The starting design is a 72-residue minibinder that lays two helices across the strands of its target, a cupin domain-containing protein from Betaproteobacteria.

Target: MEAYRIKDSQIVAQAEGLRVIDQTLAPGECVPWHLHPDTDDYIICLRGVVEIRELNPAKVTTLKAAQRYRVLKRQPHTTINTSAEDCEILIVQGPGPIDSRTVPGVAR

Starting binder: MEDVSEEEITLEELEKKMQELIRPLIELLESAEKDDEEDPEEFLRRVREIKKVIRELAEAAAKEFERERRKR

The predicted pose of the binder on its target:
Amino acid sequence: MEAYRIKDSQIVAQAEGLRVIDQTLAPGECVPWHLHPDTDDYIICLRGVVEIRELNPAKVTTLKAAQRYRVLKRQPHTTINTSAEDCEILIVQGPGPIDSRTVPGVAR
Amino acid sequence: MEDVSEEEITLEELEKKMQELIRPLIELLESAEKDDEEDPEEFLRRVREIKKVIRELAEAAAKEFERERRKR
């Protein structure tokens, strides 16, 4: 997956078939469209508000603090902070091989 | 000899302990998704506690990895 820039991204832990990431997105920042071929993403909003957009089918999910959402394997998605404040999310990936594939041809 | 080392936690054991936390974390995430009456602050406290334990194990694994590398 191509490099992208957000305010902070920390790998909390990584082991075989497991990755836990803590990310902070400033207003307007996003993790570009991608998918994981073999693992689900469990995304938890720890503070602020974050938007998860998916394709095939198209869907928009908004999470405030304590809310979470499961993005299924192979589901193209992006996470976006459309709010005026920082947000912090925790992403739990696994079990399964951890891989991220950029989804080309999606607008921005 | 009865010389017992309290610091003989292997990298493999630390990684196994991290993997054993994945299921209770996922169960916590899934259970709260289904319960509209959940206390958000309590849920966040639980998530932060699990995150802290996972981070501590990962930090211990990183230290053990560096220690093993230097022995070579």

The first helix rests on target Leu18, Tyr42 and Ile44. The second covers target Leu46 and Ala66, and its Lys51 forms salt bridges with target Asp22 and Glu88. Between the helices, binder Glu38 pairs with target Arg68.

Every structure and every change in binding here is a computational estimate, not a measurement. Each round alters the template, the best binder so far.

## Round 1: Phe43 and Leu44

Binder Phe43 touches target Ile44, Ala66 and Arg68, and binder Leu44 touches target Leu46 and Ala66. What does F43H + L44H do?

Computed binding goes down sharply, leaving no reliable pose. Histidines are probably too polar for this largely hydrophobic patch.

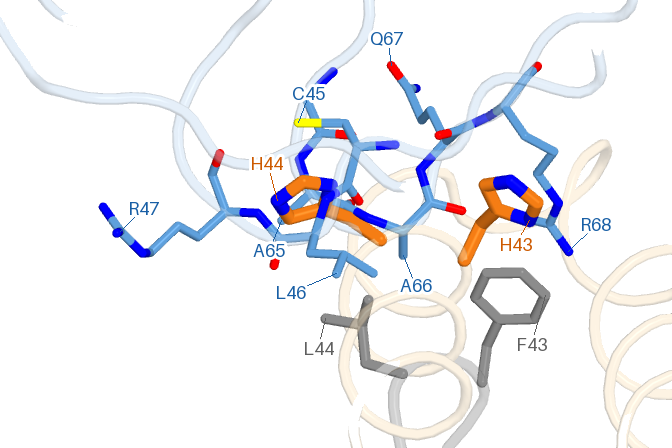
F43H + L44H overlaid on the earlier pose, with old side chains gray, new ones orange, and target residues, including Leu46, Ala66 and Arg68, blue. The close-ups each come from a single predicted structure, whose polar contacts are dashed; only those that persist from model to model count as bonds in the text.

## Round 2: Ile22 and Glu30

What follows from I22E + E30R, where the isoleucine rests on target Leu18 and the glutamate hydrogen-bonds to target Tyr42?

Computed binding goes far down, and the binder cannot be confidently placed. A charged carboxylate against leucine may be costly, though neither substitution is isolated.

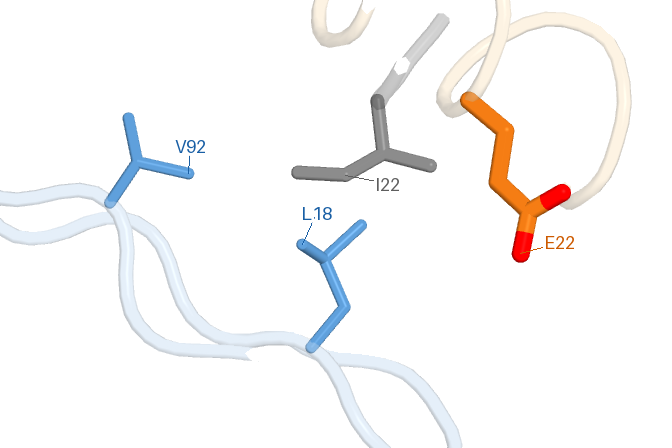
I22E beside target Leu18 and Val92.

## Round 3: Met18 and Leu25

Binder Met18 grazes target Ala13 and Gln14, while binder Leu25 grazes target Val92. How does M18V + L25W fare?

Computed binding goes down steeply, with no dependable pose. Such light contacts explain little, but valine suits helices poorly and tryptophan may be too bulky.

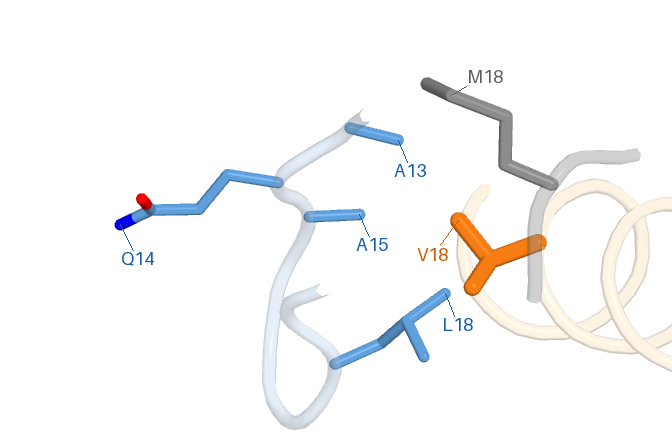
M18V overlaid on the earlier pose, near target Ala13 and Gln14.

## Round 4: Ile22 and Leu29

Binder Ile22 meets target Leu18, and binder Leu29 lies on target Tyr42 and Ile44. What about I22R + L29I?

Computed binding goes up, making this the template. Binder Arg22 keeps target Leu18, reaches target Pro95 and hydrogen-bonds to target Gly94's backbone. Binder Ile29 adds packing against target Arg68. Either extension could explain the gain.

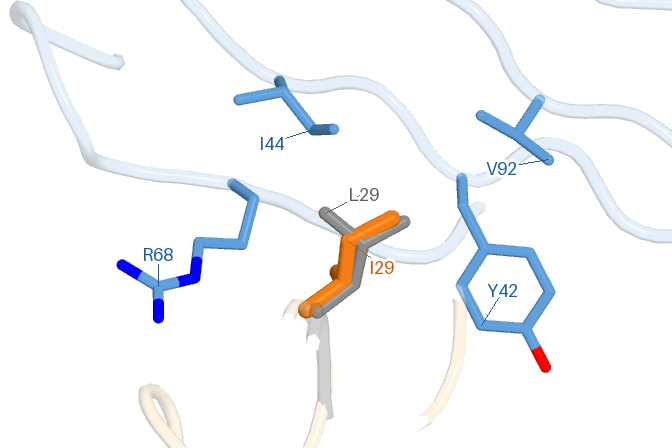
L29I among target Tyr42, Ile44, Arg68 and Val92.

## Round 5: Leu28 and Glu30

Binder Leu28 skims target Arg68, and binder Glu30 packs against and hydrogen-bonds to target Tyr42. Which way does L28M + E30R go?

Computed binding goes down. The methionine still only skims. The arginine keeps the hydrogen bond but approaches target Arg70, suggesting repulsion, and binder Ile29 loses its backbone hydrogen bond to target Arg68.

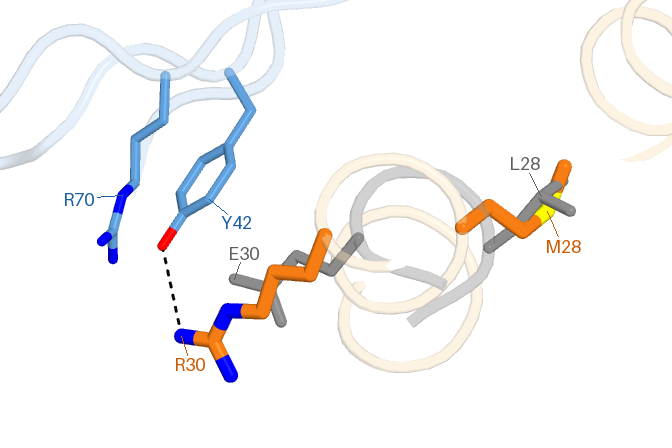
L28M + E30R with target Tyr42 and Arg70.

## Round 6: Ala32 and Glu33

Target Arg68 is brushed by binder Ala32 and contacted more fully by binder Glu33. What comes of A32W + E33Q?

Computed binding goes down heavily. Both new residues pack against target Arg68, but its salt bridge with binder Glu38 disappears, plausibly a poor exchange.

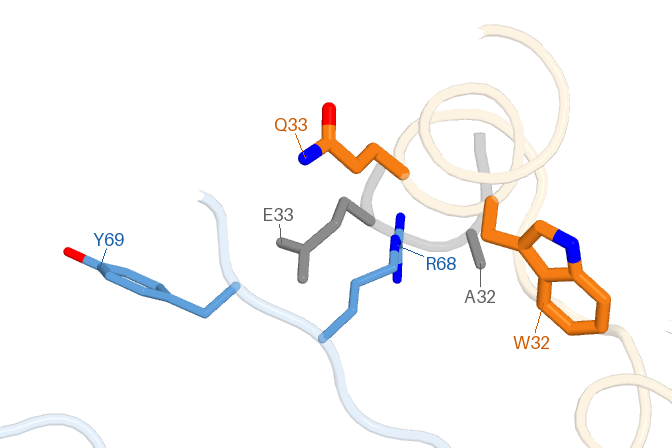
A32W + E33Q beside target Arg68 and Tyr69.

## Round 7: Ile29 and Val47

Binder Ile29 contacts target Tyr42, Ile44 and Arg68, and binder Val47 lightly meets target Ile44, Leu46 and Leu90. What does I29L + V47A change?

Computed binding goes down. The leucine packs against target Val92 instead of Arg68, the alanine only grazes target Leu46, and binder Arg22 leaves target Pro95. The fit probably loosens.

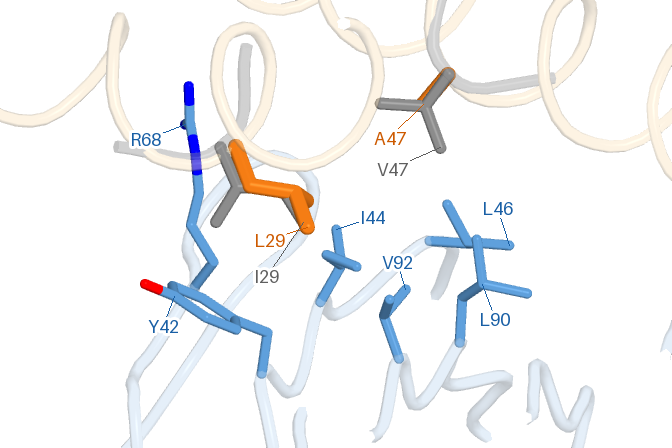
I29L + V47A with target Tyr42, Ile44, Leu46 and Arg68.

## Round 8: Glu30 and Phe43

E30V + F43Q replaces a hydrogen-bond partner of target Tyr42 and the ring on target Ile44, Ala66 and Arg68. What happens?

Computed binding goes far down, and no convincing pose emerges. Swapping that ring for a polar amide is a plausible cause, although the valine may contribute.

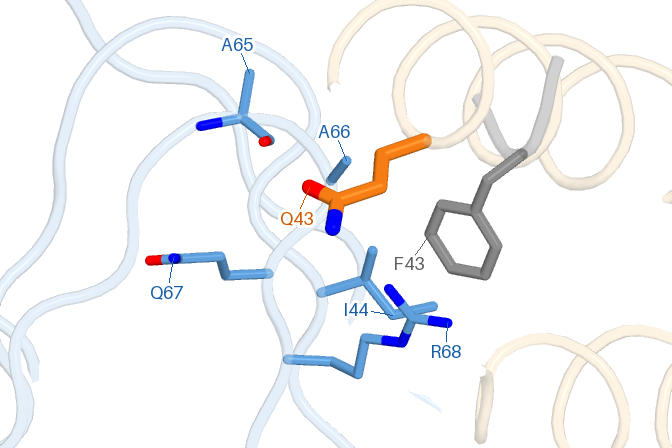
F43Q overlaid on the earlier pose, near target Ile44, Ala66 and Arg68.

## Round 9: Met18 and Leu44

Binder Met18 skims target Ala13, Ala15 and Leu18, while binder Leu44 covers target Leu46 and Ala66. Where does M18S + L44A lead?

Computed binding goes down sharply, and placement becomes uncertain. Both side chains shrink, presumably giving up hydrophobic burial.

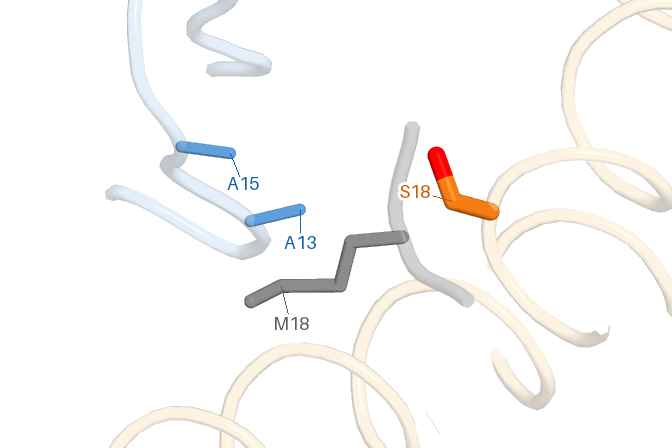
M18S near target Ala13 and Ala15.

## Round 10: Phe43 and Arg48

Binder Phe43 sits on target Ile44, Ala66 and Arg68, and binder Arg48 just reaches target Leu46 and Glu88. How does F43L + R48V compare?

Computed binding goes down a long way, without a trustworthy pose. Leucine may not fill the ring's space, or losing a positive charge near target Glu88 may hurt.

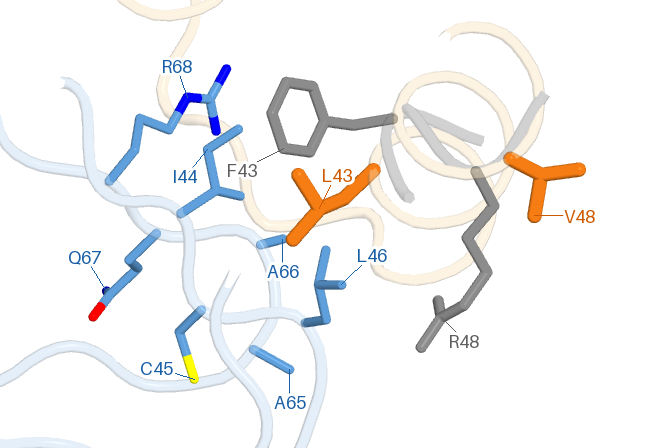
F43L + R48V overlaid on the earlier pose, near target Ile44, Leu46 and Arg68.

## Round 11: Glu30 and Ala32

With binder Glu30 on target Tyr42 and binder Ala32 brushing target Arg68, what does E30L + A32M bring?

Computed binding goes down steeply as the pose shifts. The methionine settles on target Tyr42, Ile43, Ile44 and Arg68, while the leucine finds no lasting partner. Binder Arg22 loses target Leu18 and Pro95, so the methionine may be pulling the helix out of register.

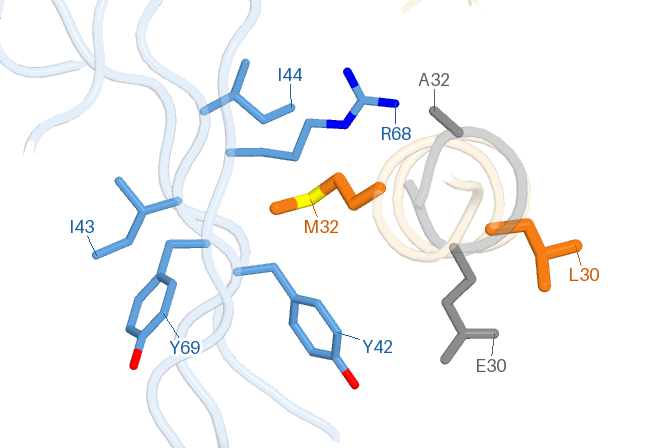
E30L + A32M near target Tyr42, Ile44 and Arg68, with the old binder overlaid on the new pose.

## Round 12: Glu30 and Glu33

E30D + E33T shortens the side chains touching target Tyr42 and Arg68, respectively. What is the effect?

Computed binding goes down. The aspartate merely grazes the tyrosine, losing the hydrogen bond, and the threonine makes no stable contact. Reach seems to matter here.

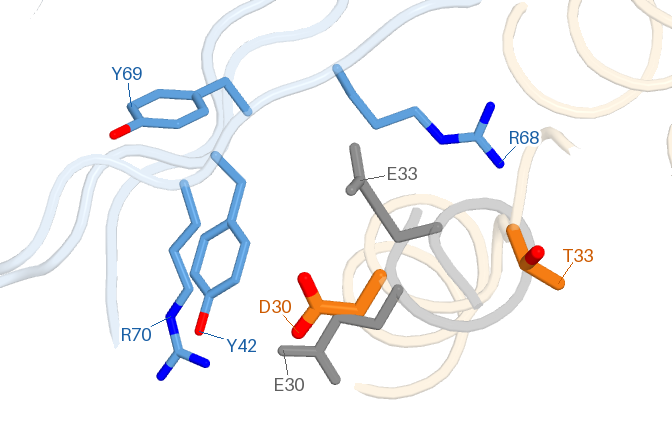
E30D + E33T with target Tyr42, Arg68 and Arg70.

## Round 13: Glu20 and Pro24

Binder Glu20 and Pro24, in the first helix, have no steady target partners. What results from E20A + P24A?

Computed binding goes up, and this becomes the template. Neither alanine engages the target, but binder Gln19 now packs against target Leu18. Alanine favors helices whereas proline disrupts them, so a steadier helix is a likely reason.

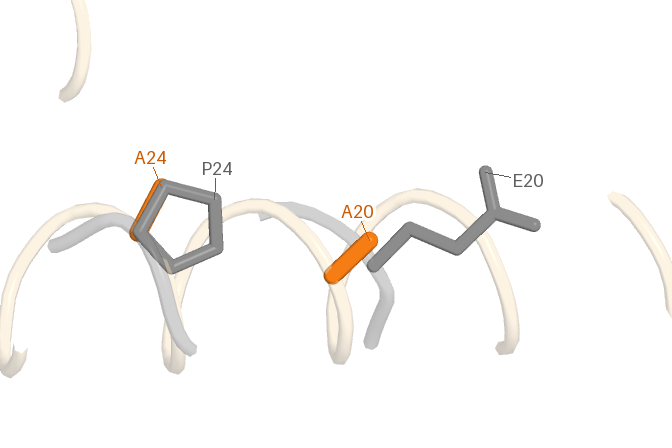
E20A + P24A, with no target residue close enough to draw.

## Round 14: Gln19 and Phe43

Binder Gln19 touches target Leu18 and hydrogen-bonds to target Glu16's backbone. Binder Phe43 covers target Ile44, Ala66 and Arg68. What about Q19T + F43V?

Computed binding goes far down. The threonine loses both contacts and the valine misses target Ile44, suggesting that both are too short.

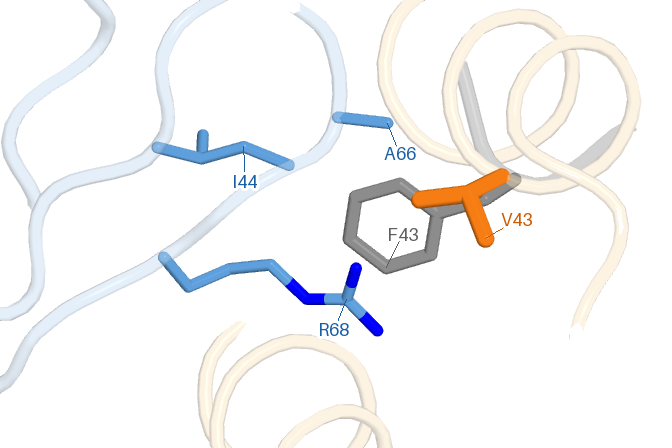
F43V beside target Ile44, Ala66 and Arg68.

## Round 15: Glu15 and Leu44

Binder Glu15 rests on target Ala15, and binder Leu44 on target Leu46, Ala65 and Ala66. How does E15Y + L44R turn out?

Computed binding goes down heavily, with no credible pose. Arginine probably suits that nonpolar patch badly, though the tyrosine's share is unknown.

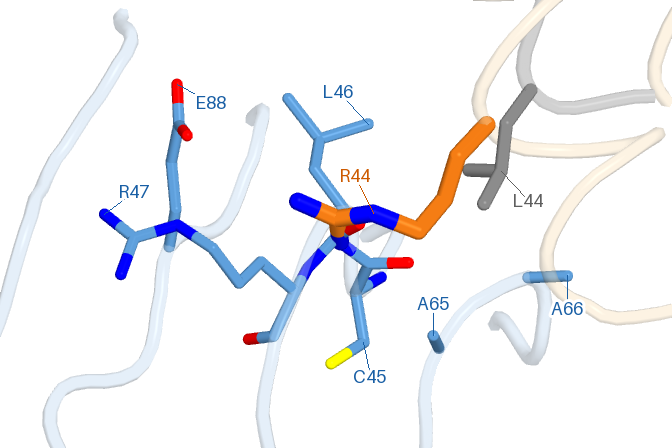
L44R overlaid on the earlier pose, near target Leu46, Arg47 and Ala66.

## Round 16: Arg22 and Glu30

Binder Arg22 now contacts target Leu18, Val92, Gly94 and Pro95, and binder Glu30 hydrogen-bonds to target Tyr42. What does R22I + E30L do?

Computed binding goes up, and both substitutions are kept. The isoleucine lies on target Leu18 and Val20, and the leucine on target Tyr42. Binder Arg23 gains target Leu18, while binder Phe43 leaves target Ile44. Hydrophobic packing apparently outweighs the lost hydrogen bonds.

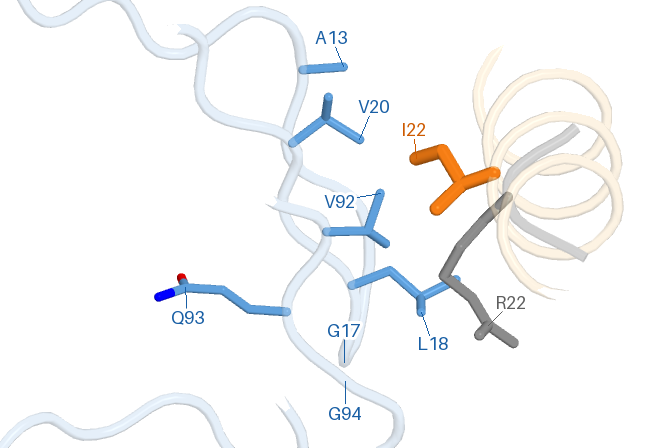
R22I among target Leu18, Val20, Val92 and Gly94.

## What the target wants

Round 16 gives the best design, with predicted binding far above the start. It carries E20A + P24A + L29I + E30L, position 22 having returned to isoleucine.

Final binder: MEDVSEEEITLEELEKKMQALIRALIELILSAEKDDEEDPEEFLRRVREIKKVIRELAEAAAKEFERERRKR

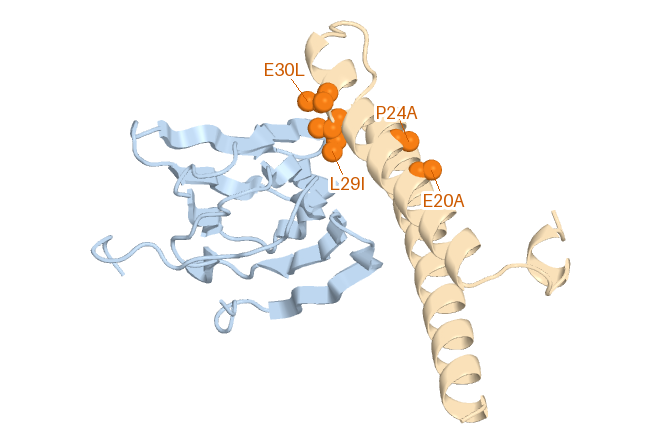
The final complex, with the target pale blue, the binder pale orange and side chains that differ from the start as orange spheres.

The predictions favor a proline-free first helix with an aliphatic face: binder Ile22, Leu25, Ile26, Ile29 and Leu30 over target Leu18, Val20, Tyr42, Ile44 and Val92, flanked by binder Gln19. On the second helix, they favor aromatic Phe43 and nonpolar Leu44 around target Ala66. Salt bridges complete the interface, linking binder Glu38 to target Arg68, binder Arg48 to target Glu88, and binder Lys51 to target Asp22 and Glu88.

They disfavor polar or smaller residues at binder positions 43 and 44, shortening at 18, bulk at 32, and arginine or aspartate at 30. Because substitutions come in pairs, each single-position preference remains an inference.